Scientist: The target is ribosomal protein S18-alanine N-acetyltransferase from Vagococcus: MVKEIDTNKLGEAFYQISATSFDQGSPWSKEQFISFFNQEHHIHVIAERDNEIAGFLLLSFCYEDSEIELIATSSEYQRSGVGQELMLKGLELLKENEVTRLLLEVRESNEKAQLFYKKIGFKELGRRKKYYHKPQEDALIWHLDL

The starting antibody Fv, numbered sequentially along each chain, is: VH: QVQLQQSGPELVRPGASVKMSCKASGYTFTKYYIHWVKQRPGQALEWIGMIYPNSGSTTLNQKFRGKATLNVDKSSNTAYMQLSSLTSEDSAVYYCARLRAGDAYWGQGTTLTVSS VL: DIQMTQSPASLSASVGETVTITCRASENIFNRLTWYQQKQGKSPQLLVYNADILAEGVPSRFSGSGSGTQFSLKINSLQPEDFGGYFCQHYFTYPLTFGGGTKLEVK

Structure prediction before any mutation:
Amino acid sequence: MVKEIDTNKLGEAFYQISATSFDQGSPWSKEQFISFFNQEHHIHVIAERDNEIAGFLLLSFCYEDSEIELIATSSEYQRSGVGQELMLKGLELLKENEVTRLLLEVRESNEKAQLFYKKIGFKELGRRKKYYHKPQEDALIWHLDL
Amino acid sequence: QVQLQQSGPELVRPGASVKMSCKASGYTFTKYYIHWVKQRPGQALEWIGMIYPNSGSTTLNQKFRGKATLNVDKSSNTAYMQLSSLTSEDSAVYYCARLRAGDAYWGQGTTLTVSS
Amino acid sequence: DIQMTQSPASLSASVGETVTITCRASENIFNRLTWYQQKQGKSPQLLVYNADILAEGVPSRFSGSGSGTQFSLKINSLQPEDFGGYFCQHYFTYPLTFGGGTKLEVK
């Protein structure tokens, strides 16, 4: 189903989704998205709606551990199950790579993301004080055992 | 408490093979990679490879392909490394380890001496 | 393979001094860097992971810093037990590679 994709076009699509999905605009440049696609042990997952990219999930892994680098859903397709689809696909790919733990960092104030991660089964692991900037706030560290 | 207990020192002749063991305790053996690392006296550590005990899947450093073979016995919570076609360059301390970001548990090391 | 270049190879210092050890990665490894201490005849002991997070039980006089390709381990106010070997290791991709080590000796 997914053919060899022009990484420039994919990078642009991810950039456009992230530019409208985060309050402060895209956390990554188009060039950073393109660079991610070319790295070993880095996985990108796509969810589609109406033949359009509706969201994406970026994962990295080493050892039996992995991290969510970025997850975004198009504002047009919010609350349509895109986030859950991305996570389920991502978890399957991580298991195929012998990964047993998924980690993430989330802003303390981001209650919507926290509820989503709790629904998936993540559990609080710790906290890093003053981790985020603009504005400054703590990060919650959560994990999921696979 | 996590422990990795390695087999005792080995003295072998060039051209032989040797098999050393790493017995794990204090955690669920099948859920963590076991890594193997070589340290020659006064030199940097070299990563040999790793094995996932649940599946037996291995990843080897290309430098050790044909030299090292990794195996596990899940029933005894023991990892094994075999080194073949031994030369003096294989004389070293060999560690097994359970490595993650934030966690590192190392065996005490097995000393291998290859001498004619 | 990612090359880890560690410096200095040896360092002499007195109790109470502050020392810094550096590692350079040949490619961007983000923050996937670990520092170990290894006493002669012993296995490595974890000091720092993710470049700047102290492992459990490590004294606060140790600190790590850096990202990308340049990393440092700083030891403030050296204690007698701090003399020994120190290594960096990346865990960005396989194979894992280690710095050449630094021998920290009492002056």
């Amino acid at each position: 189903m997914v053919k060899e994709i022009d990484t420039n076009k994919l990078g642009e699509a991810f950039y456009q989704i992230s530019a409208t999905s985060f309050d402060q605009g895209s956390p990554w440049s188009k060039e950073q998205f393109i660079s991610f696609f070319n790295q070993e042990h880095h996985i990108h997952v796509i969810a589609e709606r109406d033949n359009e990219i509706a969201g994406f999930l970026l994962l990295s892994f080493c050892y039996e551990d992995s991290e969510i680098e970025l997850i975004a859903t198009s504002s047009e397709y919010q609350r349509s199950g895109v986030g859950q689809e991305l996570m389920l696909k991502g978890l399957e790919l991580l298991k195929e790579n012998e990964v047993t733990r998924l980690l993430l960092e989330v802003r303390e104030s981001n209650e919507k993301a926290q509820l989503f991660y709790k629904k998936i089964g993540f559990k609080e692991l710790g906290r890093r004080k003053k981790y985020y900037h603009k504005p400054q706030e703590d990060a919650l560290i959560w994990h999921l055992d696979l | 408490q996590v422990q990795l207990q390695q087999s005792g020192p080995e003295l072998v002749r060039p051209g032989a093979s040797v098999k050393m063991s790493c017995k794990a305790s204090g955690y669920t053996f099948t859920k963590y990679y076991i890594h193997w690392v070589k340290q020659r006296p006064g030199q940097a550590l070299e990563w040999i490879g790793m094995i996932y005990p649940n599946s037996g899947s291995t990843t080897l450093n290309q430098k050790f392909r044909g030299k090292a073979t990794l195996n596990v016995d899940k029933s005894s919570n023991t990892a094994y490394m075999q080194l073949s076609s031994l030369t003096s360059e294989d004389s070293a301390v060999y560690y097994c380890a359970r490595l993650r970001a934030g966690d590192a548990y190392w065996g005490q090391g097995t000393t291998l001496t290859v001498s004619s | 393979d990612i090359q880890m270049t560690q410096s200095p190879a040896s360092l002499s210092a007195s109790v109470g001094e502050t020392v810094t050890i550096t590692c350079r990665a040949s490619e961007n490894i983000f923050n996937r860097l670990t520092w170990y201490q290894q006493k002669q005849g012993k296995s490595p002991q974890l000091l720092v992971y993710n470049a700047d997070i102290l492992a459990e039980g490590v004294p606060s006089r140790f600190s790590g810093s850096g990202s990308g390709t340049q990393f440092s381990l700083k030891i403030n106010s050296l204690q007698p037990e701090d003399f020994g070997g120190y290594f960096c290791q990346h865990y960005f991709t396989y194979p894992l590679t280690f710095g050449g080590g630094t021998k920290l000796e009492v002056k």

Colleague: Every structure and every effect of a sequence change here is inferred from computer predictions, not measured.

Scientist: Take VH Y52W, in CDR-H2. The starting design has no reliable pose, so the tyrosine has no known contacts. Is this mutant a predicted improvement?

Colleague: No, it's a step backward. The pose stays uncertain, so contacts can't explain why. The starting design remains the template.

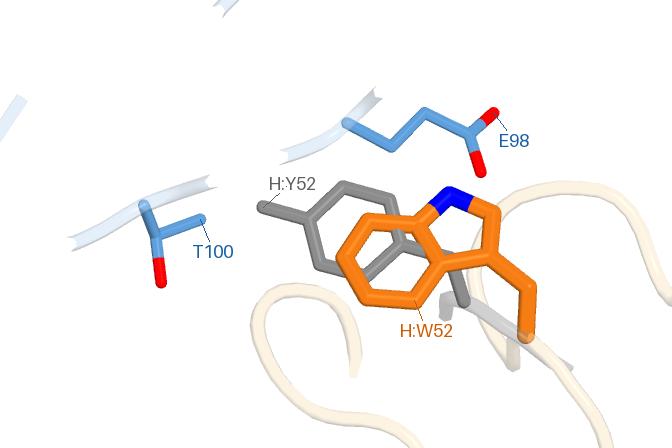
VH Y52W near target E98 and T100, with the old side chain gray, the new one orange and target residues blue. Each close-up shows one of several predicted models, with close polar atoms joined by dashes; the discussion ignores those that don't recur across predictions.

Scientist: VL N31R replaces a CDR-L1 asparagine, also without known contacts. Is predicted binding preserved, improved or reduced?

Colleague: Greatly improved, and this becomes the template. The arginine lies near target R128, a like charge, which doesn't account for the gain.

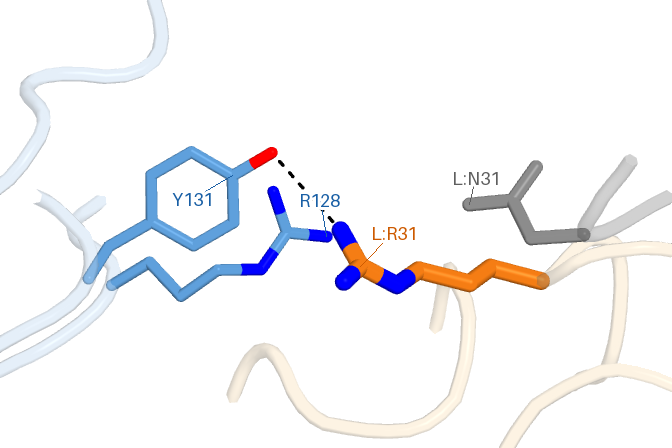
VL N31R with target R128 and Y131.

Scientist: VH A101V changes a CDR-H3 alanine whose backbone hydrogen-bonds to target R101. Is it predicted to bind more strongly?

Colleague: Yes, and it's carried forward. Valine keeps that bond, adds a backbone bond to target D65, and packs against target D65 and L103. Target E64 loses a hydrogen bond to VH H35 but gains one to VH Y33, plus a salt bridge to VH R100. The small branched side chain probably fills space and steadies the loop.

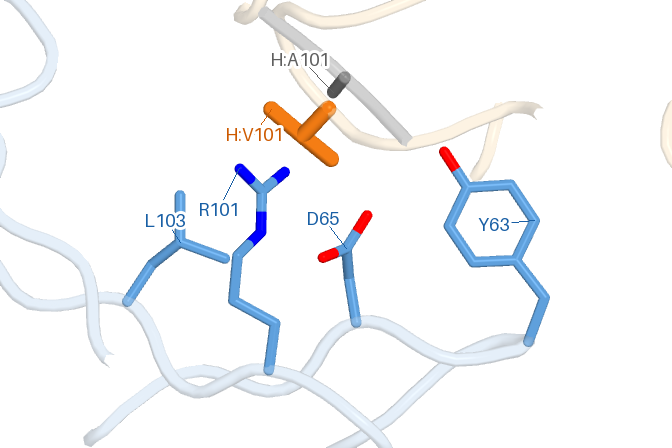
VH A101V with target Y63, D65, R101 and L103.

Scientist: VH V101T comes with VL R32G. The valine rests on target D65 and L103, while the CDR-L1 arginine hydrogen-bonds to target S60 and forms salt bridges with E67 and E69. Should I expect binding to stay intact or change?

Colleague: Expect a change for the worse. Threonine hydrogen-bonds to target D65 but gives up the packing, and glycine makes no lasting contact. VH R100 also loses its bridge to target E64. Leaving two glutamates without their positive partner seems costly, though either edit could be responsible.

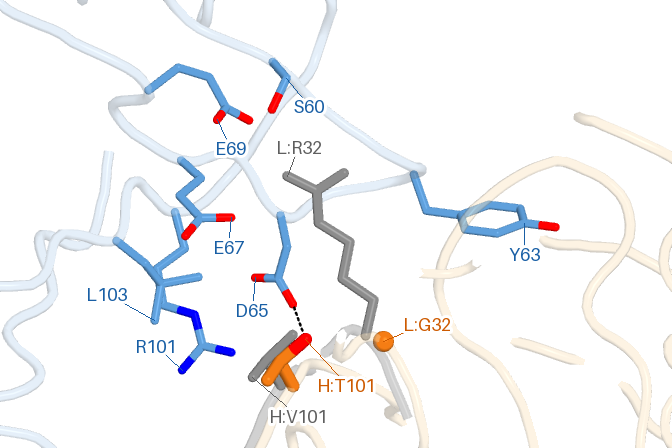
VH V101T and VL R32G with target S60, D65, E67, E69 and L103.

Scientist: VH Y33H alters a CDR-H1 tyrosine that lies against target E64, E98 and T100, with backbone hydrogen bonds involving the first two. Is the mutant modelled as tighter or looser than the template?

Colleague: Looser. Histidine adds a hydrogen bond to target E64 but loses the T100 packing and the bond to E98's backbone. It is probably too short to span this patch.

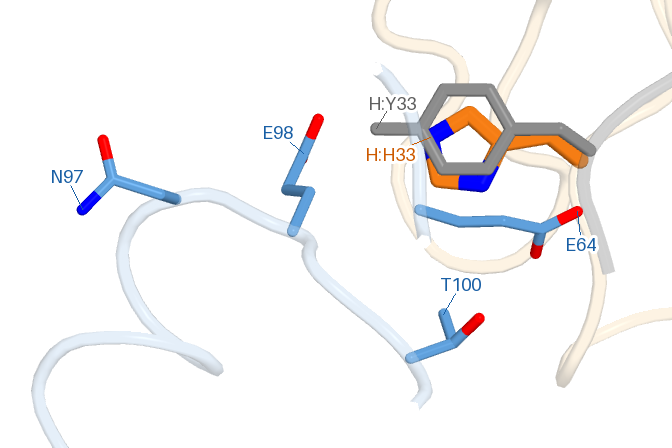
VH Y33H with target E64, E98 and T100.

Scientist: Rate VL N50Y with VL F92S. The CDR-L2 asparagine hydrogen-bonds to target R128, and the CDR-L3 phenylalanine only grazes target C62.

Colleague: Most likely beneficial for predicted binding, so both join the template. Tyrosine keeps a backbone bond to target R128, hydrogen-bonds to E67, and packs against E67, L103 and I141. Serine still just brushes target C62. A ring with a polar tip suits that mixed greasy and acidic surface, but neither edit is tested alone.

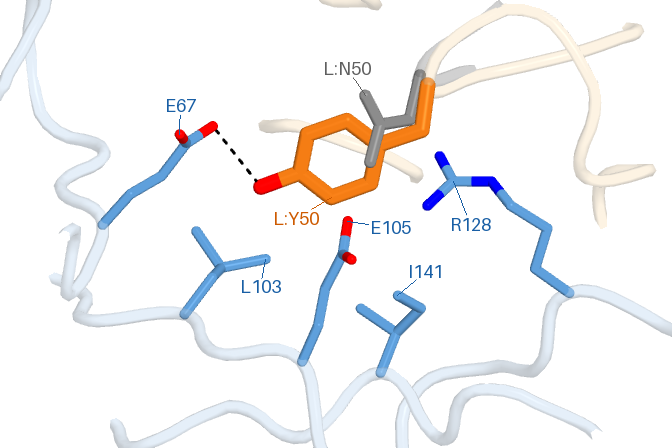
VL N50Y with target E67, L103, R128 and I141.

Scientist: VH S55D replaces a CDR-H2 serine that hydrogen-bonds to target E98. Does it improve on the template?

Colleague: No, it's predicted to be a large step backward. Aspartate puts a negative charge beside that glutamate, and repulsion probably unsettles the area. VH Y52 comes off target E98, and VH R100 loses its bridge to target E64.

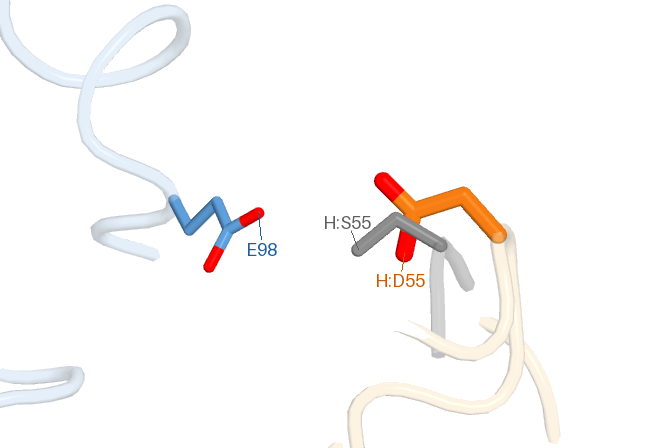
VH S55D with target E98.

Scientist: With VH Y32Q, the original CDR-H1 tyrosine hardly reaches target E64. What happens to predicted binding?

Colleague: It's reduced. Glutamine makes just as little contact, but VH R100 loses contacts with target D65 and T100, and VH V101 leaves target L103. The ring may help by supporting CDR-H3.

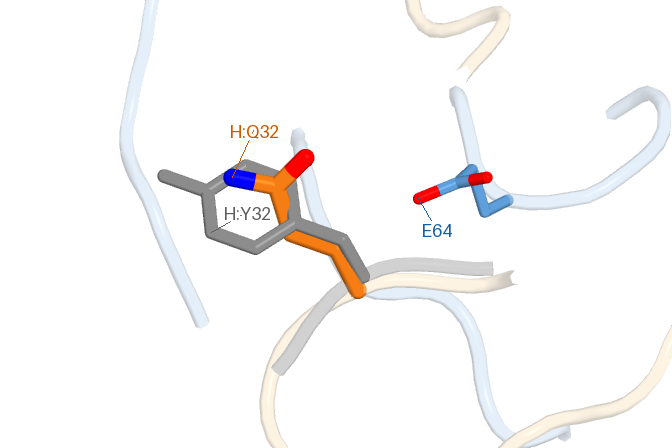
VH Y32Q with target E64.

Scientist: Consider VH R100N with VH V101W. The arginine bridges to target E64 and D145, hydrogen-bonds to T100, and packs along E64, D65 and R101. The valine sits on target D65 and L103. Is binding predicted to be stronger?

Colleague: No, it appears much weaker. Asparagine retains only packing against target R101. Tryptophan reaches target L102 as well, but loses the backbone bond to D65, and VH H35 and VL Y91 come off target Y63. Lost charge and added bulk may both contribute.

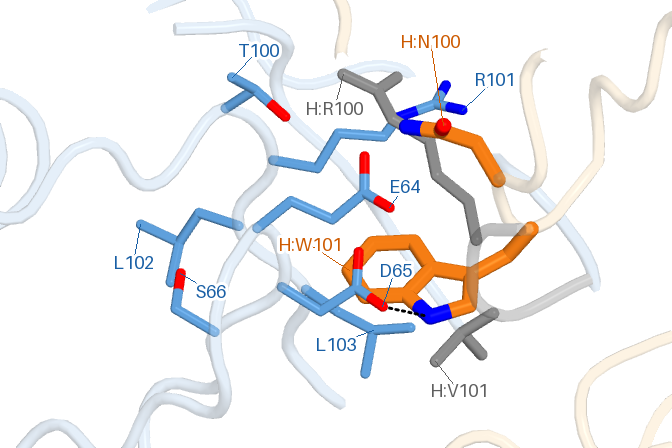
VH R100N and VH V101W with target E64, D65, T100, R101 and L103.

Scientist: VH R100H changes that same bridging arginine, alongside VL D52E, where the CDR-L2 aspartate pairs with target R128. Should I expect binding to hold or shift?

Colleague: Expect a large shift for the worse. Glutamate keeps the bridge to target R128. Histidine hydrogen-bonds to target E64, T100 and R101 but makes neither of arginine's salt bridges. I suspect the shorter, mostly neutral histidine, though this pair can't isolate it.

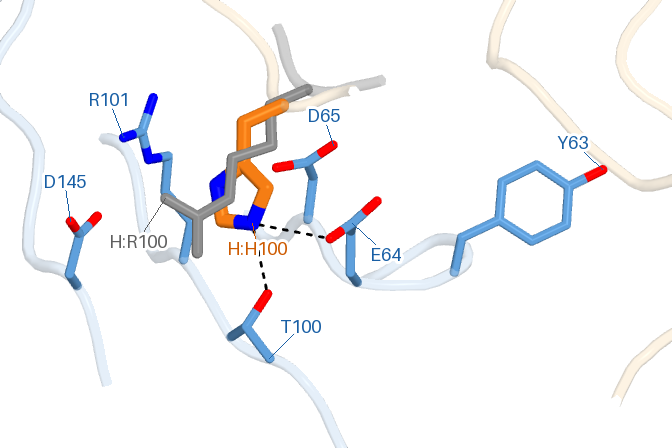
VH R100H with target E64, T100, R101 and D145.

Scientist: VH L99R is combined with VH V101Y. The CDR-H3 leucine skims target Y63 and E64, while the valine packs on target D65 and L103 and has backbone bonds to D65 and R101. Is the prediction tighter or looser?

Colleague: Much looser. Arginine gains a salt bridge to target D65 and tyrosine extends to L125, but both backbone bonds at VH 101 go, as does VH Y33's to target E64. Two larger side chains may push the loop out of position.

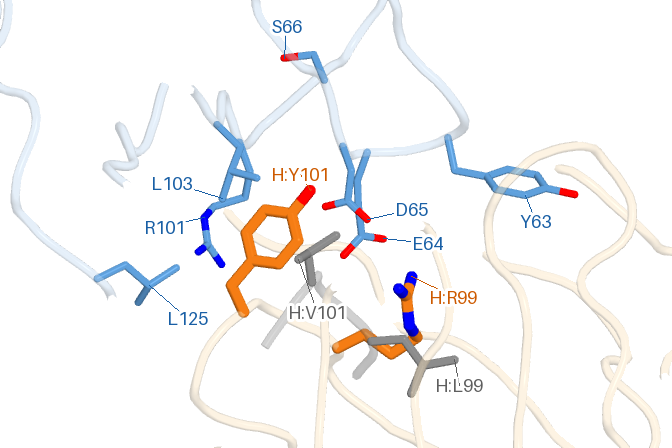
VH L99R and VH V101Y with target Y63, E64, D65, R101 and L125.

Scientist: How would you rate VH Y52D? In the template, that tyrosine rests against target E98 and T100.

Colleague: Probably harmful to predicted binding. The packing disappears and the aspartate sits near target E98. As at VH 55, repulsion is plausible, here compounded by losing the ring.

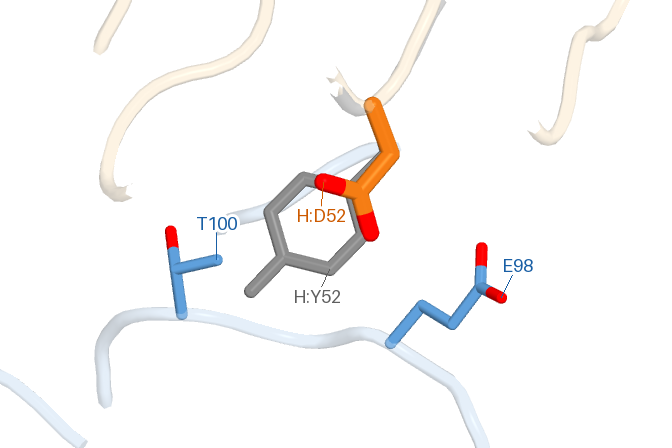
VH Y52D with target E98 and T100.

Scientist: VL R31S replaces the arginine that lies near target R128 and now packs against Y131. Is this a predicted improvement?

Colleague: No, it's on par, and the template keeps arginine. Serine hydrogen-bonds to target R128, while VL Y50 loses some packing. Relief from the like charge may offset the lost contacts. Despite the earlier gain, arginine doesn't seem essential in this template.

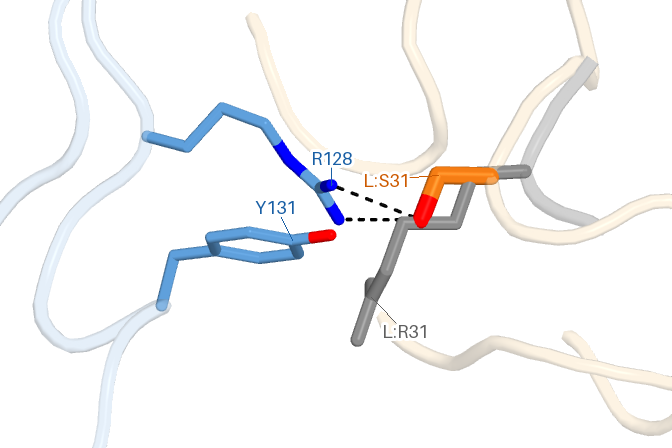
VL R31S with target R128 and Y131.

Scientist: VH V101A restores alanine where valine contacts target D65, R101 and L103. Is modelled binding preserved, improved or reduced?

Colleague: Reduced. Only the backbone bond to target R101 survives at that position. VH R100 loses its bridge to target E64, and packing around target Y63 thins. This supports the idea that valine helps seat its neighbours.

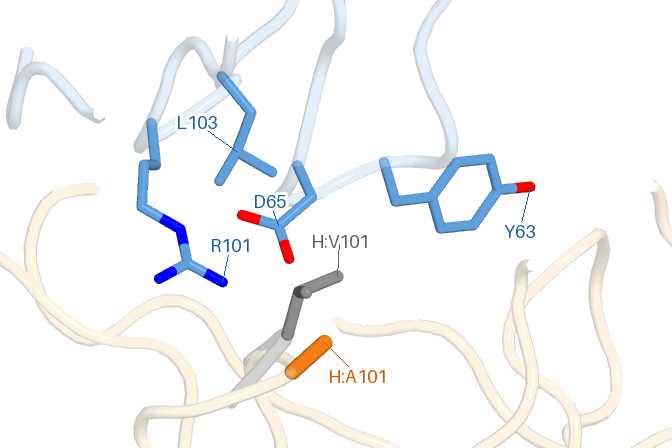
VH V101A with target Y63, D65, R101 and L103.

Scientist: VH R100Y, on its own, swaps out the arginine bridging target E64 and D145. Is it predicted to bind more strongly?

Colleague: No, far more weakly. Tyrosine packs against target E64, T100 and R101 and even hydrogen-bonds to D145, but the salt bridges vanish and VH V101 slips off target L103. Together with the asparagine and histidine mutants, this suggests the site needs a long, positive side chain.

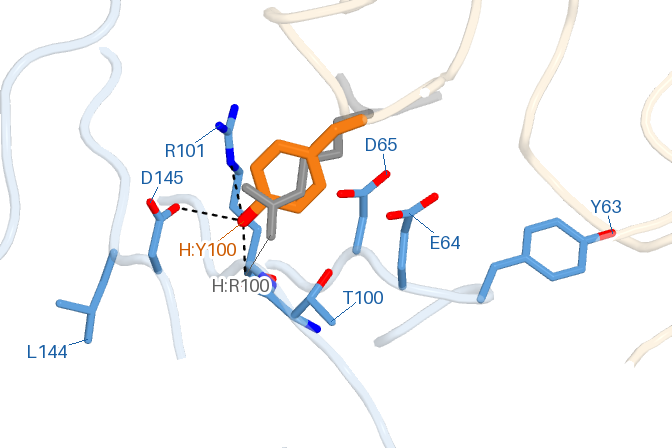
VH R100Y with target E64, T100, R101 and D145.

Scientist: VL Y91R changes a CDR-L3 tyrosine that leans on target Y63. Should I expect binding to stay intact or change?

Colleague: Expect it to stay intact, and the template is unchanged. Arginine forms a salt bridge with target D65, while VH W47 and VL L96 make new contacts with target Y63. These probably compensate for the missing ring.

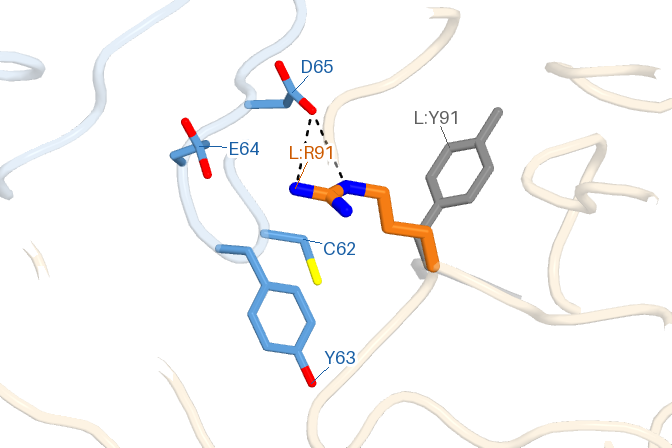
VL Y91R with target Y63 and D65.

Scientist: VH Y52F removes the hydroxyl from the ring lying on target E98 and T100. Tighter or looser?

Colleague: Neither; predicted affinity about matches the template, which keeps tyrosine. Phenylalanine makes the same packing contacts, so the hydroxyl looks dispensable. Tryptophan fared worse in the starting design, so not every aromatic need suit this position.

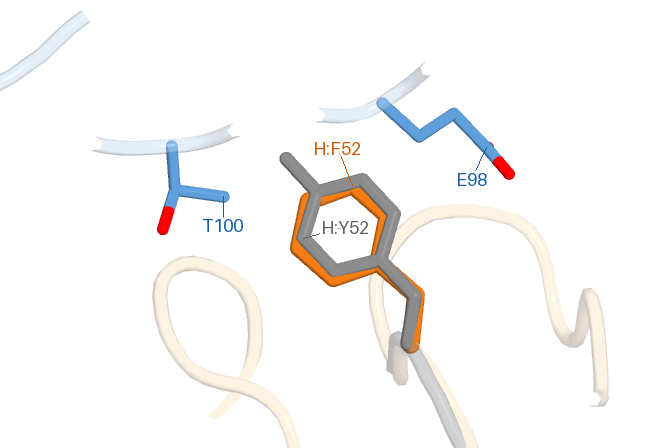
VH Y52F with target E98 and T100.

Scientist: Which design comes out best overall?

Colleague: The template carrying VH A101V and VL N31R, N50Y and F92S. It has a confident modelled interface and is predicted to bind far better than the start: VH: QVQLQQSGPELVRPGASVKMSCKASGYTFTKYYIHWVKQRPGQALEWIGMIYPNSGSTTLNQKFRGKATLNVDKSSNTAYMQLSSLTSEDSAVYYCARLRVGDAYWGQGTTLTVSS VL: DIQMTQSPASLSASVGETVTITCRASENIFRRLTWYQQKQGKSPQLLVYYADILAEGVPSRFSGSGSGTQFSLKINSLQPEDFGGYFCQHYSTYPLTFGGGTKLEVK

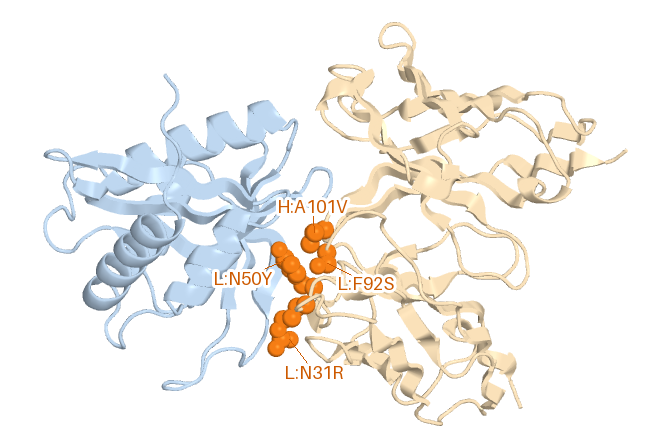
The whole final complex, with the target pale blue, the binder pale orange and side chains that differ from the start as orange spheres.

Scientist: What does this target want from a binder?

Colleague: The predictions favor arginine at VH 100, reaching target E64 and D145, and a compact valine at VH 101, packing on target D65 and L103 with its backbone bonds intact. They favor tyrosine at VH 33, tyrosine or phenylalanine at VH 52, and serine at VH 55 to meet target E98. The tyrosine at VH 32 seems to help indirectly.

On the light chain, the favored design has VL R32 facing target E67 and E69, and VL Y50 covering target L103 and I141, though both are only changed in paired edits. An acid at VL 52 pairs with target R128, and residues from both chains surround target Y63. There is more freedom at VL 31, which tolerates serine, and VL 91, which tolerates arginine.

The predictions argue against acids near target E98, against losing the charge at VH 100, and against shrinking VH 101. Large aromatics at VH 101 also fare poorly, at least alongside a neighbouring edit. A new contact is unlikely to pay if it costs CDR-H3 its existing salt bridges or backbone bonds.